# A minibinder against a prolyl 4-hydroxylase domain protein

A lone tryptophan marks the site studied here, on the prolyl 4-hydroxylase alpha subunit Fe(2+) 2OG dioxygenase domain-containing protein. It sits on one helix of this target, and a neighboring helix carries several acidic residues. The design facing them is a helical minibinder of 81 residues.

Target sequence: MAIFNQIRVISPKMFVESTWLDDIVTARVPLLVLRNFLAPEVREAVVEDLQLCREKVRVSHYPNGALTTLGPYLAKHTAAPENYFTELRDIQPALPPSLPCLRDQVYNWVKHALRLESLKTATDPQHGDYAGSIVRFHANGVANPLHNDNIVRDAAGSGLAVTEILHQLSCVVCLQECNAGGALRIFNKKWQPVDERFKTPGELGYQSGVIEHCEICEFSPRSGDIYLFNPAFYHEIDRVEGDTRITMGFFFGLTDKKMKHAIAWS

Starting binder: MKSEEQEEIYRQLSPEGREVIQEYFSIDDDEFLENQIKFLEEILERLAKRKKSPRNRRLYKVIKKILVMLIDELEKRKKRR

Computed backbone of the complex, before any changes:
Amino acid sequence: MAIFNQIRVISPKMFVESTWLDDIVTARVPLLVLRNFLAPEVREAVVEDLQLCREKVRVSHYPNGALTTLGPYLAKHTAAPENYFTELRDIQPALPPSLPCLRDQVYNWVKHALRLESLKTATDPQHGDYAGSIVRFHANGVANPLHNDNIVRDAAGSGLAVTEILHQLSCVVCLQECNAGGALRIFNKKWQPVDERFKTPGELGYQSGVIEHCEICEFSPRSGDIYLFNPAFYHEIDRVEGDTRITMGFFFGLTDKKMKHAIAWS
Amino acid sequence: MKSEEQEEIYRQLSPEGREVIQEYFSIDDDEFLENQIKFLEEILERLAKRKKSPRNRRLYKVIKKILVMLIDELEKRKKRR
Repeated sequence: MAIFNQIRVISPKMFVESTWLDDIVTARVPLLVLRNFLAPEVREAVVEDLQLCREKVRVSHYPNGALTTLGPYLAKHTAAPENYFTELRDIQPALPPSLPCLRDQVYNWVKHALRLESLKTATDPQHGDYAGSIVRFHANGVANPLHNDNIVRDAAGSGLAVTEILHQLSCVVCLQECNAGGALRIFNKKWQPVDERFKTPGELGYQSGVIEHCEICEFSPRSGDIYLFNPAFYHEIDRVEGDTRITMGFFFGLTDKKMKHAIAWS
Repeated sequence: MKSEEQEEIYRQLSPEGREVIQEYFSIDDDEFLENQIKFLEEILERLAKRKKSPRNRRLYKVIKKILVMLIDELEKRKKRR
């Protein structure tokens, strides 16, 4: 029986179980969810703070929509990594101080849930600190195209510290829901070199033929959810309808074979 | 803050807010709680600088109560050692 659609919602009483990290690395559990980490009034205050900073955000454009972010993301800079670190330094003074505090809180939740000994923002000997998180605003009509994430593959030869990780995972925090759409879909397939035939030159993402007949895990985040998954599996975010979908997210990578230490970036 | 005062604040929270507090207190790690306190202090500081509105005053008041509960819990844990 196929079980790829098995989402697991866990609470602190379940953190003592030592299987969660291995379950998401292998996708035996395609999606792990922590709920109720943030009081409603705190979420509301954070969202307002982020909205007030929104006019300073960096807009990224995809062929099928525009993504607005607070902070850079490394994946756009693998050919010229120094630009990523320059953008990070340029935006740092404009970021609300509550954002790194929220990030650190989420790191602590993830560390406890996965029984990690450490989870810290990545640093690069040549370039300094990475961005430890990114805030994304998905306005009405915006989708995130079908893709996968693999920094070791995509930044091969760059010399970046994050290319030395053993397993890459994704952490996303839902700060504000949209009215409809905006669901995360994870497909039971990892990238293979032949899949490049499904990319249109100059466009982001993959054509749906690449995930034809794959089992699907679909998840509609609630405000206050932290959710974890293996981004090496193909995934997409459905078109947002209504209110802006607001998330904070980061990747993290296991740096040791025992999977006790992780570094994070966005 | 005494346990009676904590109970009064707890009763003033929404059901969701109460659940969140229960989850926080279930983590036996003083550093975790210290990070929560720092986070709430930052949120309150930023709220104090915002435009004064009934909504922002309400948020400040509720978040301040939560902060007091967390500080009291941390002090209780330090006494227990």

All structures and binding changes here are computational predictions, not measurements. Each trial makes one or more replacements in the parent, meaning the best design so far, and is compared with it.

## 1. E23N, Q36S and V62A

With E23N, Q36S and V62A, the modelled interface improves. On binder helix 2, N23 keeps the glutamate's contact with target P12, adds packing against F37 and hydrogen-bonds to the target backbone at N36. On helix 3, the shorter S36 still hydrogen-bonds to target Q105, and on helix 4, A62 still meets target E41. Binder Y24 loses its hydrogen bond to the target backbone.

An amide can both donate and accept hydrogen bonds, which may suit this target loop, but no single replacement can be credited. All three are carried forward.

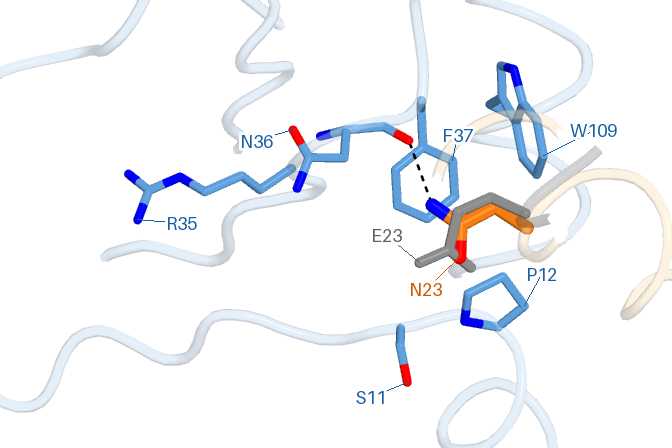
E23N, with the old side chain in gray, the new in orange, and target residues including P12, N36 and F37 in blue. Throughout, dashed lines are the polar contacts of just the one model drawn; the description keeps to bonds found in a majority of the models.

## 2. L59F

L59F leaves the modelled interface about the same. On binder helix 4, phenylalanine touches target E41, E44 and A45 just as leucine does, while binder R58 loses its salt bridge to E44. More hydrophobic bulk seems to offer this acidic patch little, and the parent stays.

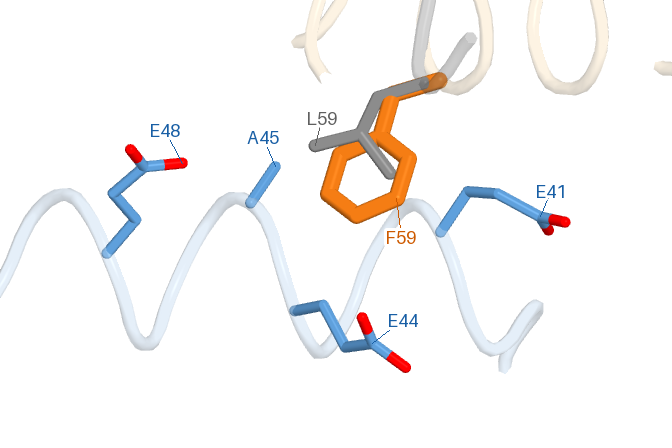
L59F beside target E41, E44, A45 and E48.

## 3. Y24R, R55A and I63F

Under Y24R, R55A and I63F, the modelled interface deteriorates sharply. Binder Y24 hydrogen-bonds to target Q105 and lies against W109, whereas arginine only grazes Q105. A55 gives up salt bridges to target E44 and E48, and F63 retains target E41 but loses V42. Binder E19 and N23 also lose their hydrogen bonds to target N36.

Lost aromatic packing and lost polar pairing could both contribute. The replacements are discarded.

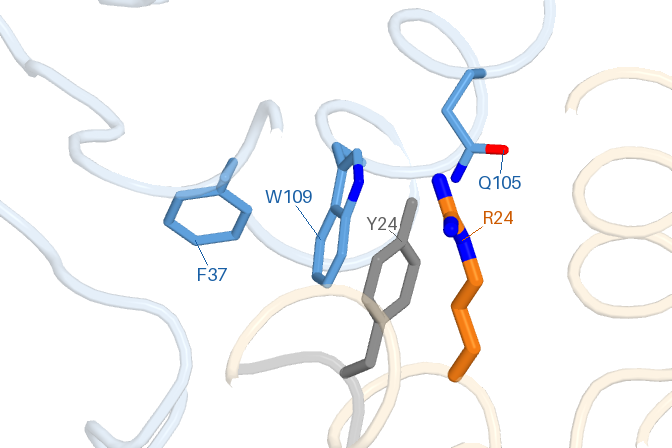
Y24R with target F37, Q105 and W109.

## 4. E16Q, L40F and L59M

The modelled interface holds steady after E16Q, L40F and L59M. Binder Q16 rests on target P40 as the glutamate does. F40 makes fuller contact with target V42, while M59 keeps target E41 and E44 but loses A45. Small gains and losses may cancel, and none of the three is retained.

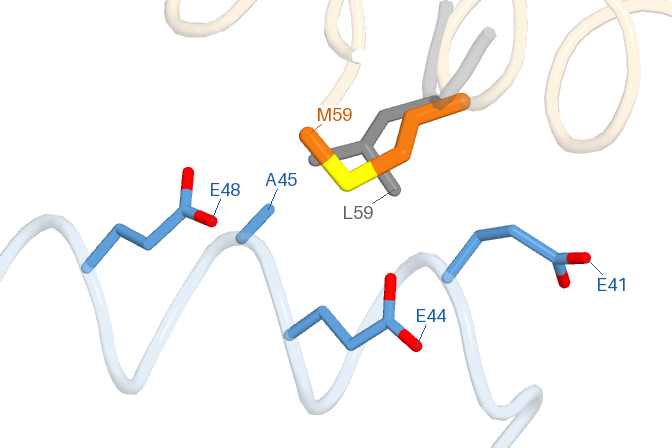
L59M near target E41, E44, A45 and E48.

## 5. E16D

E16D makes little difference to the modelled interface, so the parent stands. Aspartate on binder helix 2 meets target P40, like glutamate and glutamine before it. This contact appears tolerant of modest changes in length and charge.

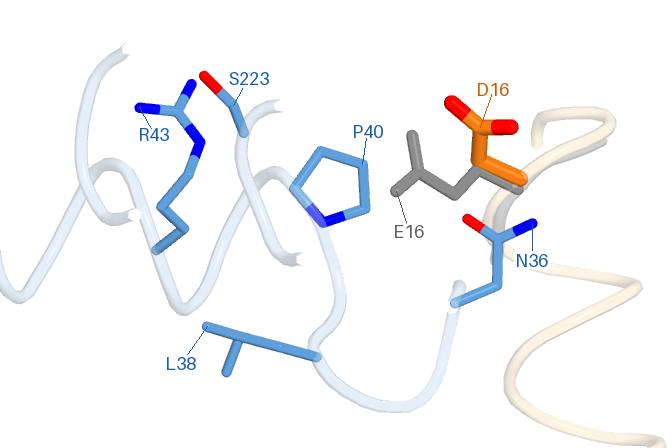
E16D among target N36, L38, P40 and R43.

## 6. L59R

When L59R is made alone, the modelled interface improves. Leucine lies against target E41, E44 and A45; arginine keeps the E41 packing and forms salt bridges with E44 and E48. Farther off, binder N23 shifts toward target L34 and the R35 backbone, and Y24 trades packing on target W109 for a hydrogen bond to the F37 backbone.

Charge complementarity is the likely explanation, since neither design with an uncharged replacement here, phenylalanine or methionine, shows a gain. L59R joins the parent.

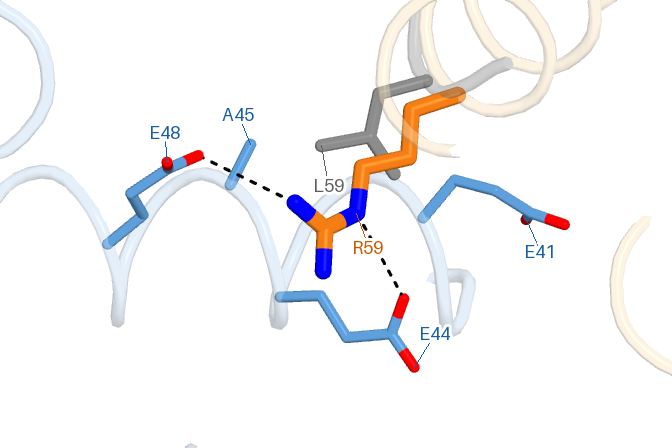
L59R facing target E41, E44, A45 and E48.

## 7. V20A, F39L and R55E

Combining V20A, F39L and R55E leaves the modelled interface essentially unchanged. Binder A20 still reaches target A39. On helix 3, L39 keeps target S98, C101 and L102 but loses the ring's contacts with V42 and V46. Binder position 55 has no stable partner before or after, which may explain why reversing its charge is tolerated. The parent is kept.

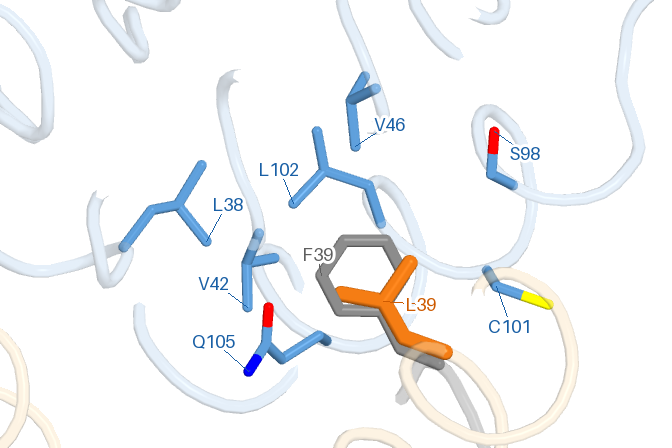
F39L surrounded by target V42, V46, S98, C101 and L102.

## 8. E31Y, A62N and I63V

With E31Y, A62N and I63V, the modelled interface neither improves nor deteriorates appreciably. Binder Y31 stays against target N108 but forfeits the glutamate's salt bridge to K111. N62 adds a hydrogen bond to target E41, and V63 covers E41 and V42 as isoleucine does. The polar gains may offset the loss; nothing is carried forward.

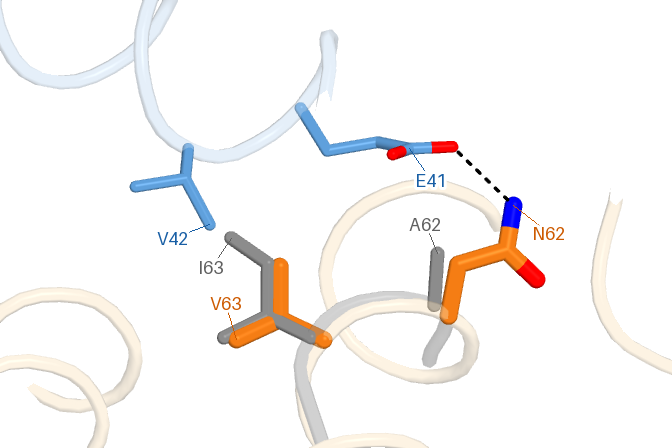
I63V and A62N next to target E41 and V42.

## 9. F39L

F39L by itself keeps the modelled interface level with the parent, which stays. Leucine again loses target V42 and V46 while holding S98, C101 and L102. Binder I43 picks up V42, so a neighbor may compensate for the smaller side chain.

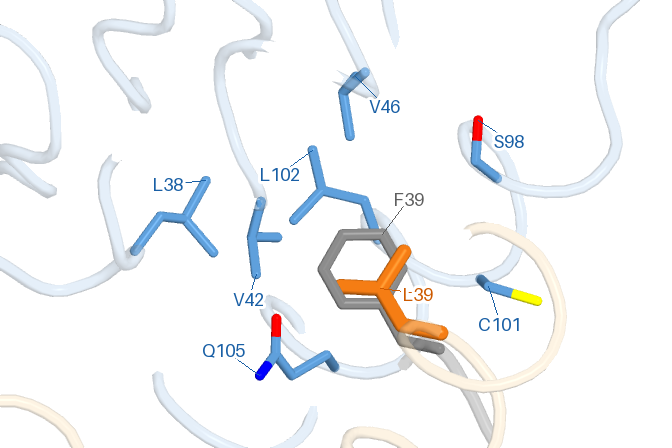
F39L with target V42, V46, S98, C101 and L102.

## 10. E19H, N35S and E42F

E19H, N35S and E42F bring no clear change to the modelled interface and are not adopted. Binder H19 preserves the hydrogen bond to target N36. S35 preserves the one to target N108, its packing moving from D104 to Q105. F42 lies on target P97, S98 and C101 like the glutamate, suggesting that the ring finds nothing extra there.

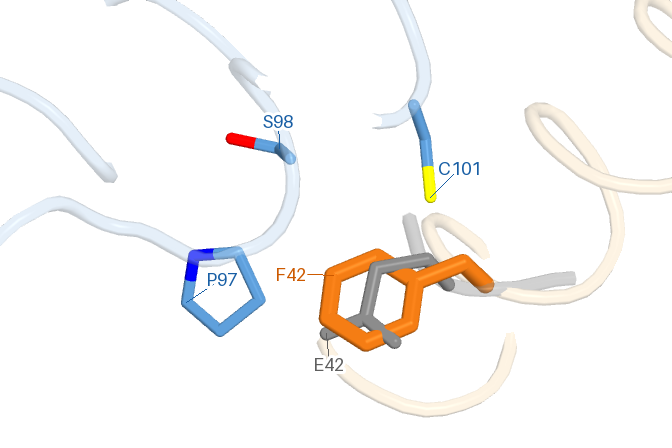
E42F against target P97, S98 and C101.

## 11. Y24K, E31N and I43Y

After Y24K, E31N and I43Y, the modelled interface deteriorates greatly, and the parent remains. The binder cannot be placed reliably, so only the old contacts offer clues. In the parent, Y24 engages target F37 and Q105, E31 pairs with target K111, and I43 fits against target A45 and S98.

Lysine lacks tyrosine's flat ring, and a tyrosine at 43 might crowd the target helices. Removing Y24 also accompanies the large loss in trial 3, though neither trial isolates it.

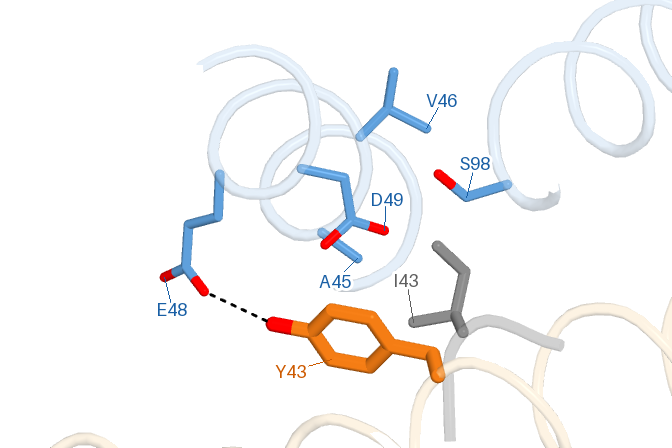
I43Y near target A45, V46, E48, D49 and S98.

## 12. D28K, F32L and S36N

The modelled interface is much the same with D28K, F32L and S36N. Binder loop residue 28 goes from brushing target H112 to having no lasting contact. L32 keeps target N108 and W109, loses F37 and Q105, and gains H112. N36 on the binder hydrogen-bonds to target W109 as well as Q105. The contacts seem to redistribute without net benefit, and the parent is retained.

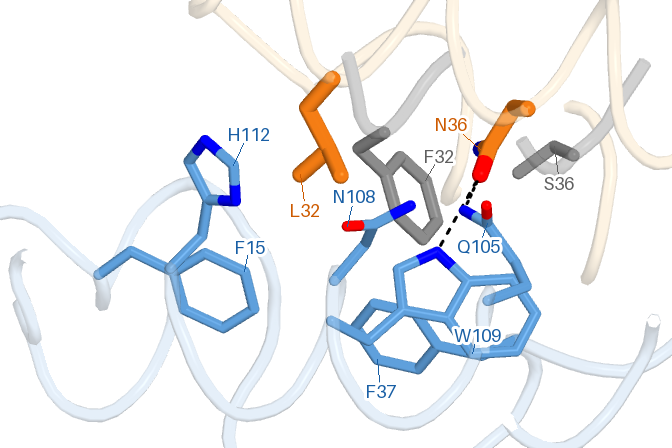
F32L and S36N with target F37, Q105, N108, W109 and H112.

## 13. I66M

I66M has little effect on the modelled interface and is dropped. Methionine on binder helix 4 settles against target A39, which isoleucine hardly reaches. The contacts do not explain why this brings no gain.

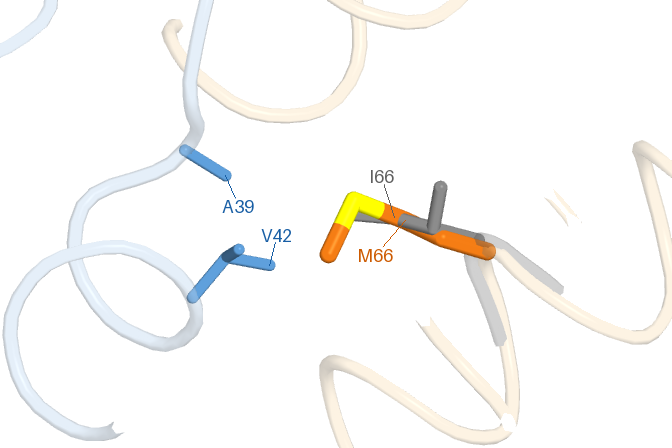
I66M beside target A39 and V42.

## 14. K61E

With K61E, the modelled interface stays about where it is, and the parent is kept. Neither side chain at this helix 4 position makes a persistent target contact, so its charge probably matters little, unlike that of nearby binder R59.

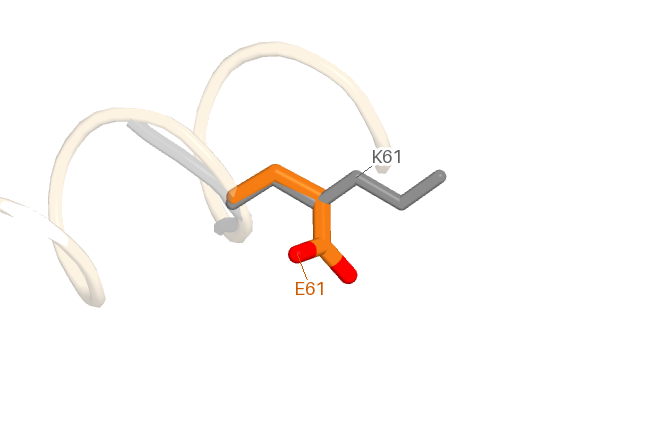
K61E, with no target residue near enough to be drawn.

## 15. F39M

F39M yields a modelled interface comparable to the parent's and is not kept. Methionine holds target C101 and L102 and adds Q105, but loses V42, V46 and S98. Together with the leucine result, this suggests that several hydrophobic shapes fit here.

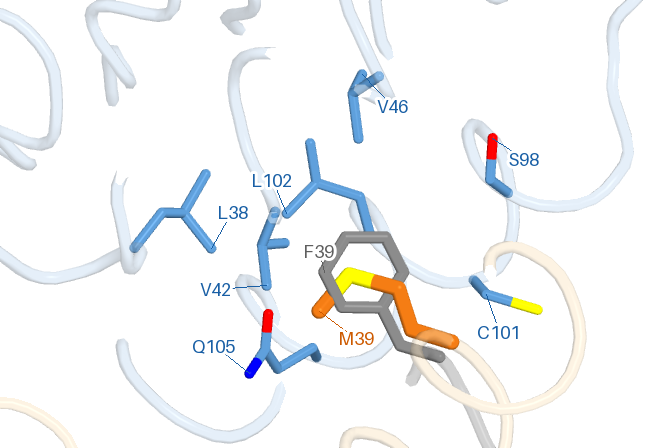
F39M among target V42, V46, C101, L102 and Q105.

## What the target wants from a binder

The best design comes from trial 6 and carries E23N, Q36S, L59R and V62A. Its modelled interface improves on the start and is predicted with confidence.

Final binder: MKSEEQEEIYRQLSPEGREVIQNYFSIDDDEFLENSIKFLEEILERLAKRKKSPRNRRRYKAIKKILVMLIDELEKRKKRR

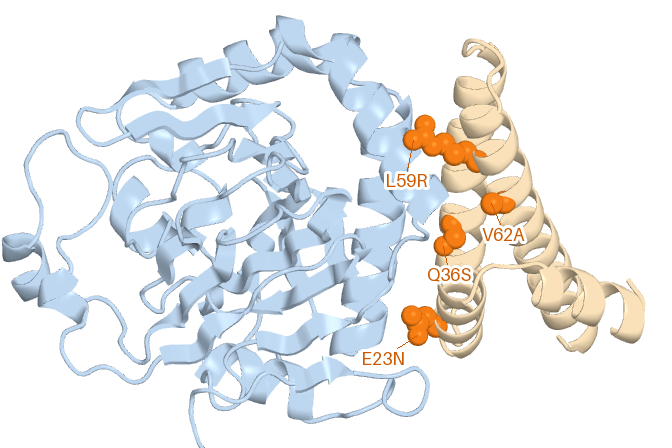
The whole final complex, with the target pale blue, the binder pale orange and the side chains that differ from the start as orange spheres.

The predictions favor a long, positive side chain at binder position 59, pairing with target E44 and E48; this is the only gain traced to a single replacement. They also favor N23 beside the target loop, together with the small S36 and A62, although these are tested only as a group.

The favored designs keep Y24, whose ring and hydroxyl suit target F37 and Q105, and I43 against target A45 and S98. Hydrophobic residues at binder positions 32 and 39 supply packing around target W109 and L102 respectively, and neither has to be aromatic. Binder R46 and R50 pair with target D49 but are never varied.

The combinations to avoid, by these predictions, swap Y24 for a basic residue while placing a bulky ring at 43 or 63 and removing a charged partner of the target. Little predicted binding is gained from larger side chains that cover the same target residues, or from charge changes away from the interface.